User: A glutamate sits among the hydrophobic side chains of a largely helical site on a phage tail assembly protein from Pasteurellaceae. How does this antibody Fv meet it?

Target: MSNQAVETLKNLRVYTTYQLKHPVDLADGTRLTEINLRRLKGKDLGDFEEKRLDSKHEYQMVKFFVNRLSNLTFEDIDELDGIDINGLTVLIVDLLLEGKPKASES

Starting design: VH: QVQLVQSGAEVKKPGASVKVSCKASGYDFDILFIHWVRQAPGQGLEWMGYIFLNIGYTKYNEKFRGKATMTSDTSASTAYMELSSLRSDDTAVYYCARWSLITLALDYWGQGTTVTVSS VL: DIVMTQSPSTLSASVGDRVTITCKASQDISNRLAWYQQKPGKAPKLLISDASKLQSGVPSRFSGSGSGTEFTLTISSLQPDDFATYFCQQGYYLPTTFGQGTKLEIK

The two are predicted to dock like this:
């Protein structure tokens, strides 16, 4: 495996983890307790620019971000508690505005 | 239509504190980020921080940590900013503005609240 | 903190002129640049987001371009309503920061 391939796999690795306040049981029988998010890349930013929502559909932007940066389907995201949707929203905004590797850093 | 309406102008003496309110109204948004921006007389714009109204999560510009305290009343769709230990150089117009995940910018602004600190 | 430097600080122009205002970031901010217009006694108004995305209701004579560290706001044919102060803002890093402003005055 080339050094370039190793670096690509590292870039797909977890950037930060959100711990669910209210774990959910997914349709496949697994219990979701945390959501792993990867870093934003240039393609993600470009794709987000192309997705145009009016202001009353901001939840669809949150759903789009979580689906793009995690392993969750849109259906999985629809099962999350509202408190966790709000927590994910904060984390997504931190990713967009701070560029930090993890939310727990000083 | 989204509107941000701020509390009225305040005149304060040095050492006092002031609390500015920002009420969001219009058609419903489930997500409301309110940023606070100040503008001293004849000066530019300076970002103070934001509050996520939904849960009261705050992020401060470190320059204003200890000076500004942001709070919210989610049921009233209202953000507050309190400035403590006022000095004459705290004289400014203080704006609240909504930040949007769609624009990634401040797309609606309150009318501003003038705070004057004089002895 | 990211320093945003606008030029010129003041610009005098006539109705019908093409004007350009520049904004330079002290480090790469990708396309996370917004432009605001502020008239005396009024709150700022968002004109452009993501360096080039014109906001709804903003006249098409306004345009933005740039990425990385250098950005421009252009008014292709200046109108009387355009006399104001213009601010750029980077939204890539916290604290988000504004340029010092460009005052556009009628000649």
């Amino acid at each position: 495996m080339s050094n370039q391939a190793v670096e690509t796999l590292k870039n797909l690795r977890v950037y930060t983890t959100y711990q669910l306040k209210h774990p959910v049981d997914l349709a496949d029988g697994t219990r979701l307790t945390e959501i792993n998010l990867r870093r934003l890349k240039g393609k993600d930013l470009g794709d987000f620019e192309e997705k145009r929502l009016d202001s009353k559909h901001e939840y669809q932007m949150v759903k789009f971000f979580v689906n793009r940066l995690s392993n969750l389907t849109f259906e999985d995201i629809d099962e999350l508690d509202g408190i966790d949707i709000n927590g994910l929203t904060v984390l997504i905004v931190d990713l967009l505005l701070e560029g930090k590797p993890k939310a727990s850093e000083s | 239509q989204v509107q941000l309406v701020q509390s009225g102008a305040e005149v304060k003496k040095p050492g006092a504190s002031v609390k500015v309110s920002c009420k969001a109204s219009g058609y419903d948004f489930d997500i409301l980020f309110i940023h606070w921006v100040r503008q001293a007389p004849g000066q530019g714009l300076e970002w103070m921080g934001y509050i996520f109204l939904n849960i009261g999560y705050t992020k401060y510009n470190e320059k204003f940590r200890g000076k500004a305290t942001m709070t919210s009343d989610t049921s009233a769709s209202t953000a507050y900013m309190e400035l403590s230990s006022l000095r004459s150089d705290d004289t400014a117009v203080y704006y609240c503005a909504r930040w949007s995940l769609i624009t990634l910018a401040l797309d609606y602004w309150g009318q501003g609240t003038t705070v004057t600190v004089s002895s | 903190d990211i320093v945003m430097t606008q030029s010129p600080s003041t610009l005098s122009a006539s109705v019908g002129d093409r004007v350009t205002i520049t904004c330079k970031a002290s480090q790469d901010i990708s396309n996370r640049l917004a432009w605001y217009q502020q008239k005396p006694g009024k709150a700022p108004k968002l004109l452009i987001s993501d360096a080039s995305k014109l906001q709804s209701g903003v006249p098409s004579r306004f345009s933005g371009s740039g990425s990385g560290t250098e950005f421009t706001l252009t008014i292709s044919s200046l109108q009387p309503d355009d006399f104001a102060t213009y601010f750029c803002q980077q939204g890539y890093y916290l604290p988000t920061t504004f340029g010092q402003g460009t005052k556009l005055e009628i000649k």

Expert: All structures and effects here come from comparing predictions, not from measurement. Numbering is sequential along each chain; H: and L: mark the binder's heavy and light chains, and target residues have no prefix.

That glutamate, Glu58, forms a salt bridge with H:Arg98 and a hydrogen bond with the backbone of H:Leu101. Heavy-chain aromatics cover Thr89, Val90, Val93 and Leu97, while the light chain reaches Glu49, Leu97 and Glu98. Each step mutates the template, the best design so far.

User: What do L:Asn31 to Leu and L:Asp50 to Tyr do?

Expert: L:Asn31 in CDR-L1 grazes Glu49, and L:Asp50 in CDR-L2 puts a like charge near it. Predicted affinity is essentially unchanged, so the template stays. The tyrosine rests against Glu49, while the leucine finds no steady partner. Any relief of repulsion may be small, or offset by the other mutation.

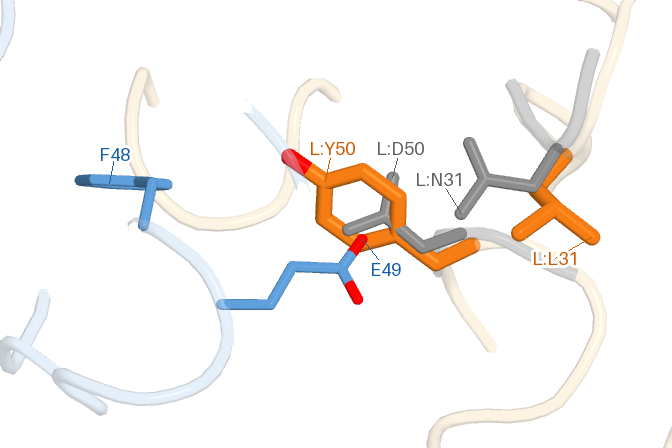
L:Asp50 to Tyr and L:Asn31 to Leu near Phe48 and Glu49, with old side chains gray, new ones orange and target residues blue. The close-ups each come from a single predicted structure, whose polar contacts are dashed; the text goes by what most predictions agree on, which may be fewer bonds.

User: And L:Tyr92 to Arg?

Expert: This CDR-L3 tyrosine only brushes Leu96, Leu97 and Glu98. The calculation favors the mutation, which enters the template. Arginine touches the same residues just as lightly, and the salt bridge from H:Arg98 to Glu58 is lost, so the contacts do not explain the gain.

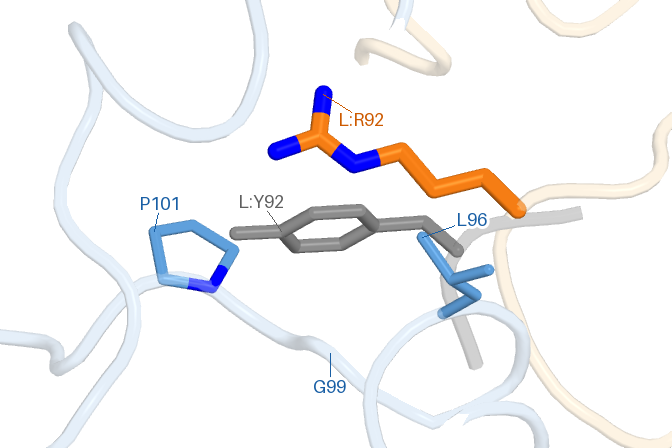
L:Tyr92 to Arg, shown with Leu96, Gly99 and Pro101.

User: What about H:Lys59 to Tyr with H:Ile102 to Tyr?

Expert: In this template, H:Lys59 in CDR-H2 just reaches Asp94, and the backbone of H:Ile102 in CDR-H3 hydrogen-bonds to Arg52. Predicted affinity decreases, and the pair is dropped. H:Tyr59 skims Gly99 and Lys102, and H:Tyr102 lies against Met61. Hydrogen bonds from H:Tyr57 to Asp94 and H:Ser100 to Glu58 disappear, perhaps because fitting the rings displaces their neighbors.

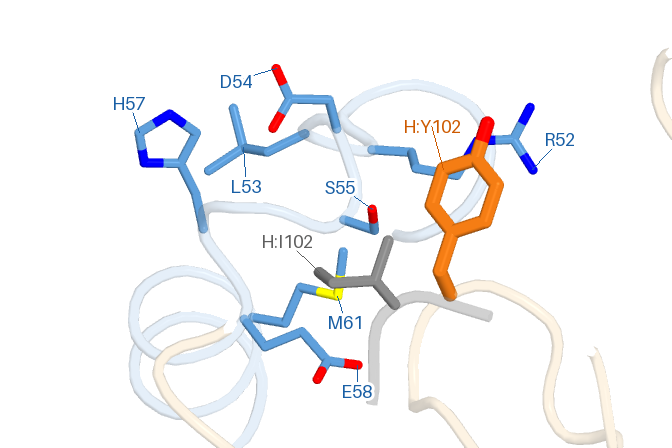
H:Ile102 to Tyr, with Arg52, Ser55, Glu58 and Met61.

User: How does H:Leu101 to Lys fare?

Expert: This CDR-H3 leucine lies against Glu58 and bonds to it through its backbone. Lysine is strongly disfavored by the calculation and is not kept. The variant has no reliable placement, so its contacts cannot be read. A likely cause is the cost of putting a charge near Met61, Val62 and Val93.

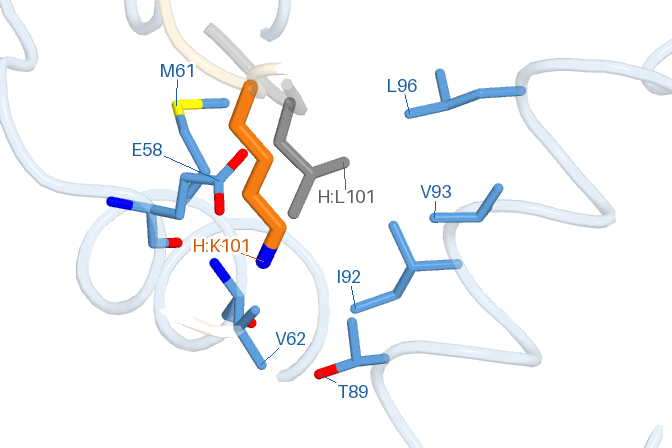
H:Leu101 to Lys, laid onto the template's pose, with Glu58, Met61, Val62 and Val93.

User: What happens with H:Ile102 to Glu?

Expert: The isoleucine holds Arg52 through a backbone hydrogen bond. Predicted affinity decreases, leaving the template as it is. Glutamate contacts Ser55 and Met61, but the bonds from H:Tyr57 to Asp94 and H:Ser100 to Glu58 are lost. An acid plausibly sits poorly so close to Glu58.

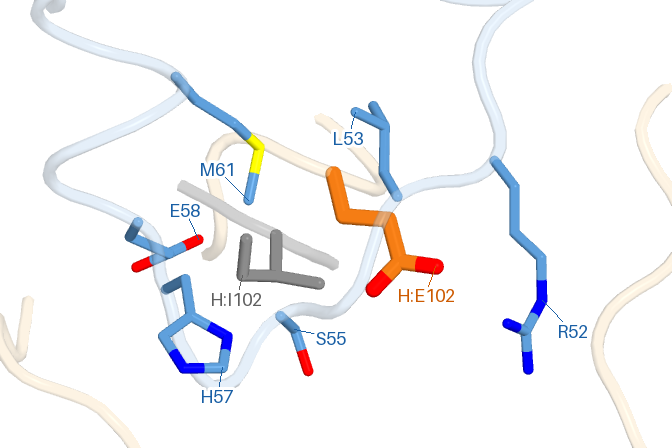
H:Ile102 to Glu among Arg52, Ser55, Glu58 and Met61.

User: And H:Ser100 to Ile?

Expert: This CDR-H3 serine hydrogen-bonds to Glu58. The calculation disfavors the mutation, so serine stays. Isoleucine leans on Ser55 but has no hydroxyl for Glu58, and the loop also loses its backbone bonds to Glu58 and Arg52. A branched, nonpolar side chain may push the loop out of position.

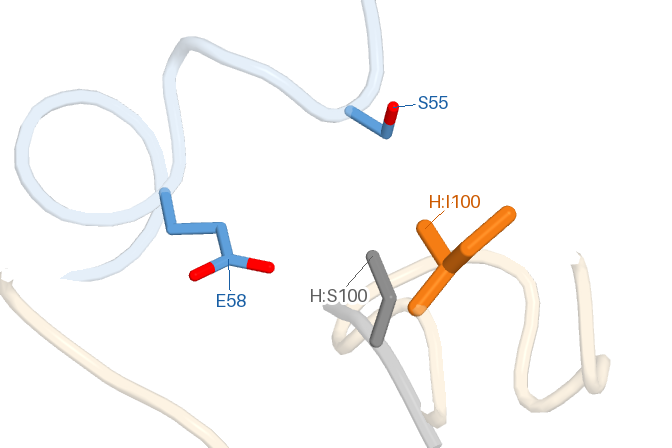
H:Ser100 to Ile beside Ser55 and Glu58.

User: What does H:Tyr50 to Phe do?

Expert: The tyrosine, in CDR-H2, hydrogen-bonds to Asp94 and rests on Leu97. Predicted affinity holds about level, and the template keeps tyrosine. Phenylalanine loses the bond and only grazes Val93 and Leu97, while CDR-H3 gains contact with Met61 and His57. Either the hydroxyl adds little, or those gains may compensate.

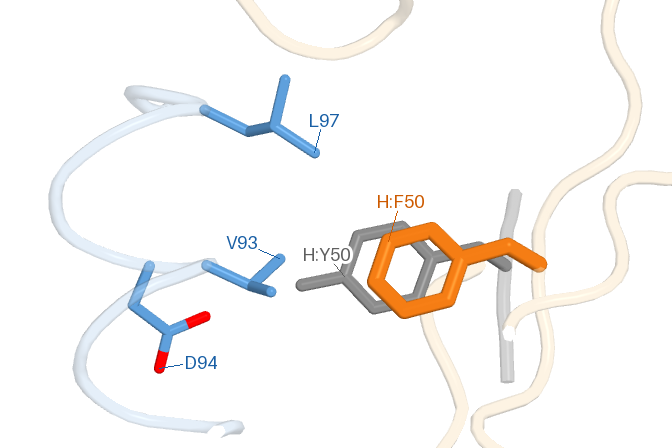
H:Tyr50 to Phe, with Val93, Asp94 and Leu97.

User: How about H:Tyr57 to Gln with H:Trp99 to Ala?

Expert: H:Tyr57 in CDR-H2 covers Val90 and bonds to Asp94; H:Trp99 in CDR-H3 covers Val93 and Leu97. The pair is disfavored by the calculation and set aside. Glutamine keeps only the Val90 contact, alanine scarcely reaches Glu58, and the binder shifts on the target. Lost aromatic cover is a likely cause, though the two effects cannot be separated.

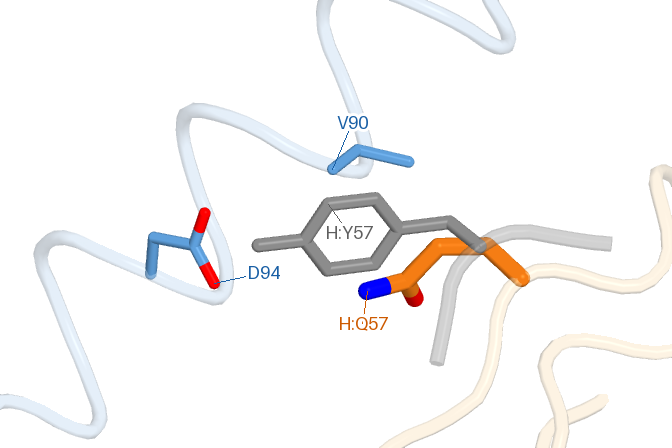
H:Tyr57 to Gln next to Val90 and Asp94.

User: What about H:Ile31 to Phe with H:Phe52 to Tyr?

Expert: H:Ile31 in CDR-H1 touches Glu58 and Thr89, while H:Phe52 in CDR-H2 lies over Asn86, Thr89 and Val90. Predicted affinity increases, and both mutations join the template. H:Phe31 keeps the old contacts and extends to Tyr59, Val62 and Ile85. H:Tyr52 retains its packing and adds a hydrogen bond to Asn86. Elsewhere, L:Arg92 gains a salt bridge with Glu98, and H:Ser100 loses its bond to Glu58. Fuller hydrophobic packing and the new polar contacts could each contribute.

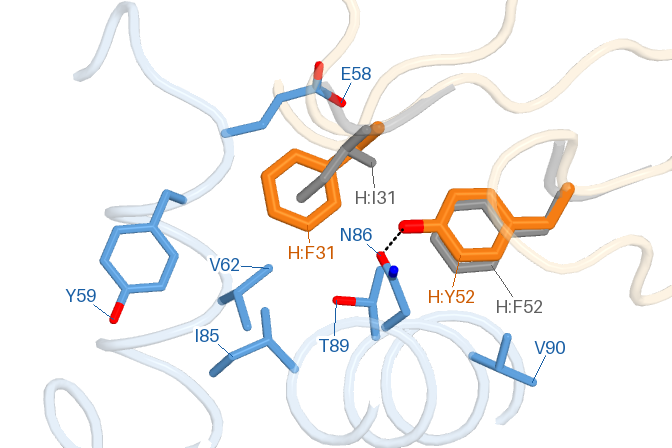
H:Ile31 to Phe and H:Phe52 to Tyr, with Tyr59, Val62, Ile85, Asn86 and Thr89.

User: And H:Tyr52 to Gln with H:Leu101 to Glu?

Expert: H:Tyr52 bonds to Asn86 and covers Thr89 and Val90, and H:Leu101 holds Glu58 by packing and a backbone bond. Predicted affinity decreases sharply; neither mutation is kept. No dependable bound arrangement emerges. An acid facing Glu58 in nonpolar surroundings is a likely culprit, though losing the ring may also matter.

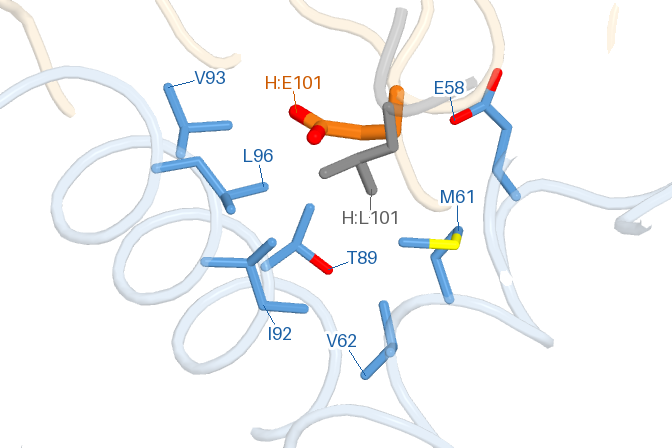
H:Leu101 to Glu, with Glu58, Met61, Val62 and Val93.

User: What comes of H:Phe31 to Ile with L:Arg32 to Lys?

Expert: H:Phe31 spans Glu58, Tyr59, Val62, Ile85 and Thr89, and L:Arg32 in CDR-L1 bonds to the backbone of Leu96. The calculation disfavors the pair, so the template stands. Isoleucine retains only Glu58 and Thr89. Lysine forms a salt bridge with Glu49 but sits near the like charge of Arg52, and L:Arg92 lets go of Glu98. This fits a useful ring at H:31 without isolating its effect.

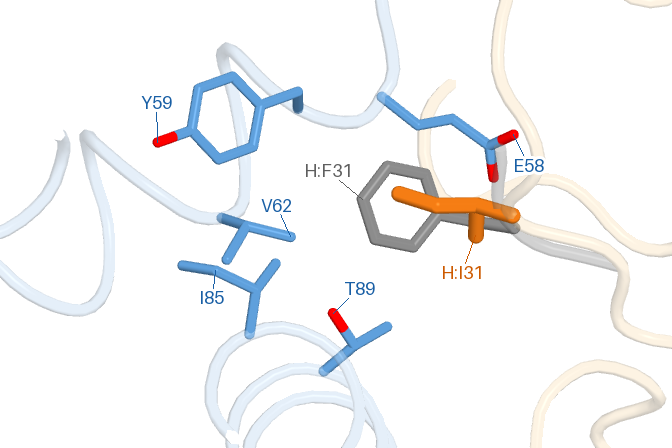
H:Phe31 to Ile against Glu58, Tyr59, Val62, Ile85 and Thr89.

User: How do H:Ser100 to Asn and H:Ile102 to Val fare?

Expert: H:Ser100 now only brushes Glu58; H:Ile102 touches Ser55 and Glu58, with a backbone bond to Arg52. The pair is favored by the calculation and carried forward. Asparagine hydrogen-bonds to the backbone of Ser55, valine settles against Phe48, Leu53, Ser55 and Glu58, and H:Leu101 reaches Met61. A closer fit of CDR-H3 seems to outweigh lost contacts with Arg52, though neither mutation can be credited alone.

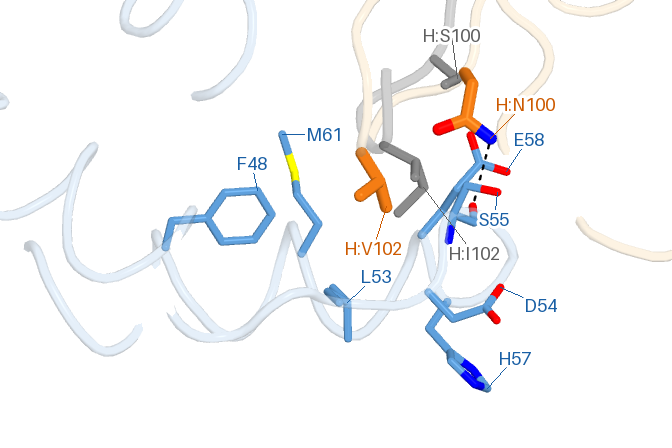
H:Ile102 to Val and H:Ser100 to Asn, with Phe48, Leu53, Ser55 and Glu58.

User: What about H:Tyr52 to Asn with H:Val102 to Ile?

Expert: H:Tyr52 bonds to Asn86 and covers it and Val90; H:Val102 meets Phe48, Leu53, Ser55 and Glu58. Predicted affinity decreases, and the template is retained. Asparagine preserves the bond but not the packing, while isoleucine trades Phe48 for His57 and Met61. H:Phe33 also loses Val93, and H:Tyr57 its bond to Asp94. A hydrogen bond alone may be a poor substitute for the ring, although isoleucine could share the blame.

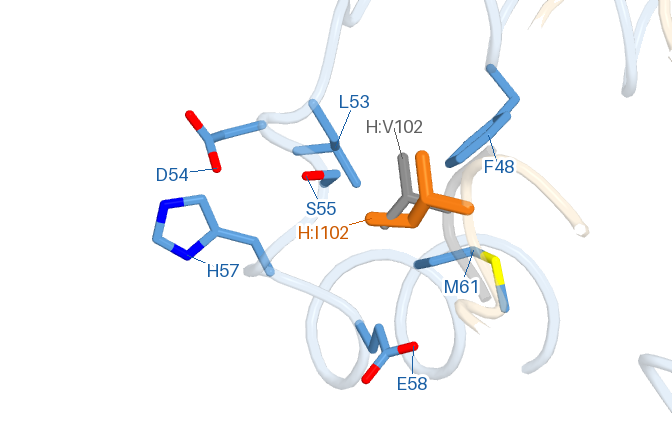
H:Val102 to Ile among Phe48, Leu53, His57 and Met61.

User: And H:Ile55 to Leu with H:Leu101 to Asn?

Expert: H:Ile55 in CDR-H2 rests on Asn86, and H:Leu101 lies against Glu58 and Met61, its backbone bonded to Glu58. The calculation strongly disfavors this pair, which is discarded. H:Leu55 keeps the Asn86 contact, whereas H:Asn101 keeps Met61 but loses Glu58. H:Phe31 also loses Val62, and H:Trp99 loses Val93. The polar residue at H:101 looks the likelier cause.

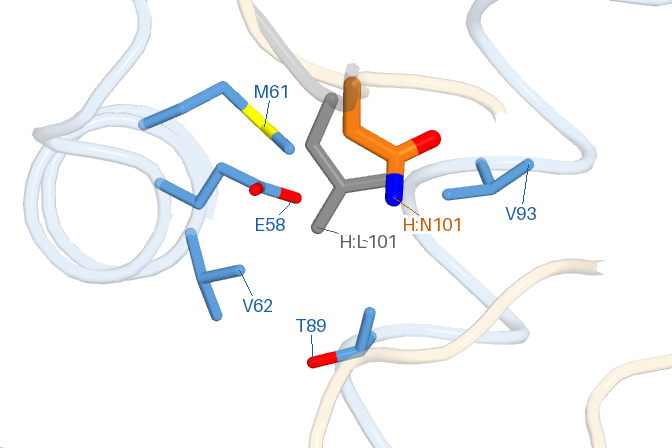
H:Leu101 to Asn near Glu58, Met61, Val62 and Val93.

User: What do H:Trp99 to Leu and H:Val102 to Ile do?

Expert: The tryptophan covers Val93 and Leu97, and the valine sits against Phe48, Leu53, Ser55 and Glu58. Predicted affinity decreases, so both stay as they are. Leucine makes only glancing contact with Glu58 and Val93, while isoleucine keeps valine's partners and adds His57 and Met61. That suggests a cost from losing the broad indole ring, though crowding at H:102 is also possible.

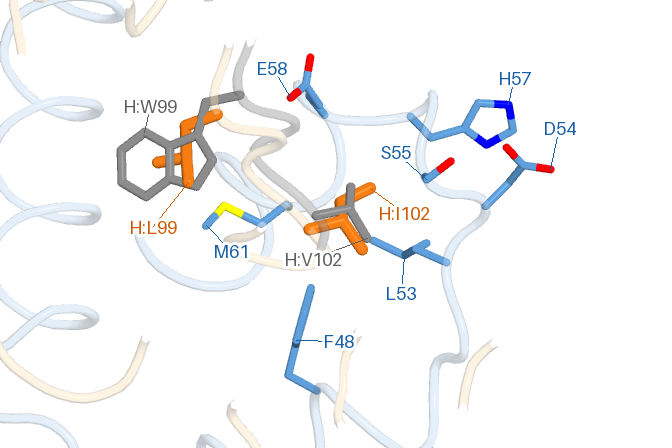
H:Val102 to Ile and H:Trp99 to Leu, with Phe48, His57, Glu58 and Met61.

User: How about H:Leu101 to Phe with L:Arg32 to Val?

Expert: H:Leu101 engages Glu58 and Met61, while L:Arg32 now just skims Leu45 and Leu96. There is a large decrease in predicted affinity, and the pair is not adopted. Phenylalanine keeps leucine's contacts and adds Val62 and Val93; valine grazes Arg52. However, H:Asn100 loses its bond to Ser55, and H:Val102 leaves Leu53 and Ser55 as the loop regains Arg52. The larger ring may lever CDR-H3 out of place, but the light-chain mutation could contribute.

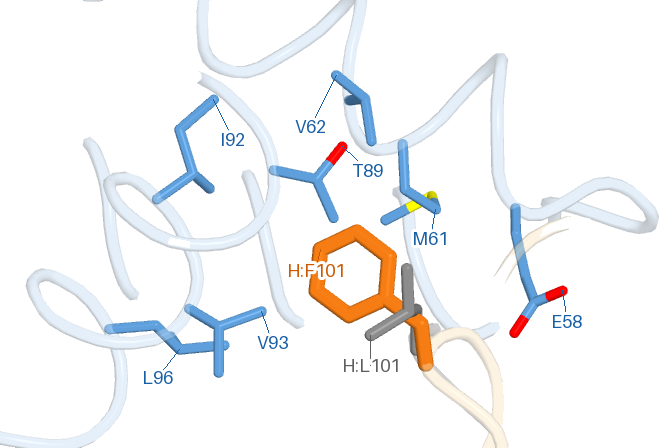
H:Leu101 to Phe, with Glu58, Met61, Val62 and Val93.

User: Which design comes out best overall?

Expert: The one carrying L:Tyr92 to Arg, H:Ile31 to Phe, H:Phe52 to Tyr, H:Ser100 to Asn and H:Ile102 to Val. Its predicted affinity is far above that of the start, and its interface is modelled with confidence.

Final design: VH: QVQLVQSGAEVKKPGASVKVSCKASGYDFDFLFIHWVRQAPGQGLEWMGYIYLNIGYTKYNEKFRGKATMTSDTSASTAYMELSSLRSDDTAVYYCARWNLVTLALDYWGQGTTVTVSS VL: DIVMTQSPSTLSASVGDRVTITCKASQDISNRLAWYQQKPGKAPKLLISDASKLQSGVPSRFSGSGSGTEFTLTISSLQPDDFATYFCQQGRYLPTTFGQGTKLEIK

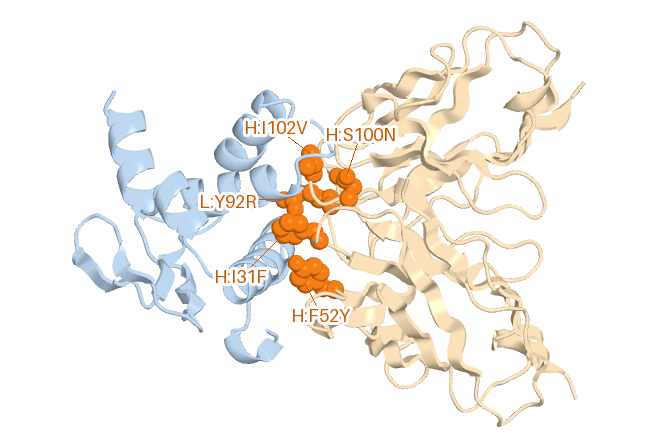
The whole final complex, with the target pale blue, the binder pale orange and side chains that differ from the start as orange spheres.

User: What does this target want from a binder?

Expert: The predictions favor a CDR-H3 fitted around Glu58, with a salt bridge from H:Arg98 and a backbone bond from H:Leu101, whose medium-sized aliphatic side chain meets Met61. Beside it, they favor the combination of a small hydrogen-bonding residue at H:100 for Ser55 and a compact hydrophobe at H:102 for Phe48 and Leu53.

They also favor aromatic cover on the helices: H:Phe31 over Tyr59, Val62 and Ile85, H:Trp99 over Val93 and Leu97, and H:Tyr52 and H:Tyr57 combining packing with bonds to Asn86 and Asp94. Support for these rings comes from paired mutations. Arginine at L:92 is favored on its own, for unclear reasons.

The calculations argue against shrinking those rings, placing isoleucine at H:100 or putting an acid at H:102. Above all, they favor keeping H:Leu101: every variant with a charged, polar or aromatic replacement shows a large decrease in predicted affinity, though only lysine is tested alone.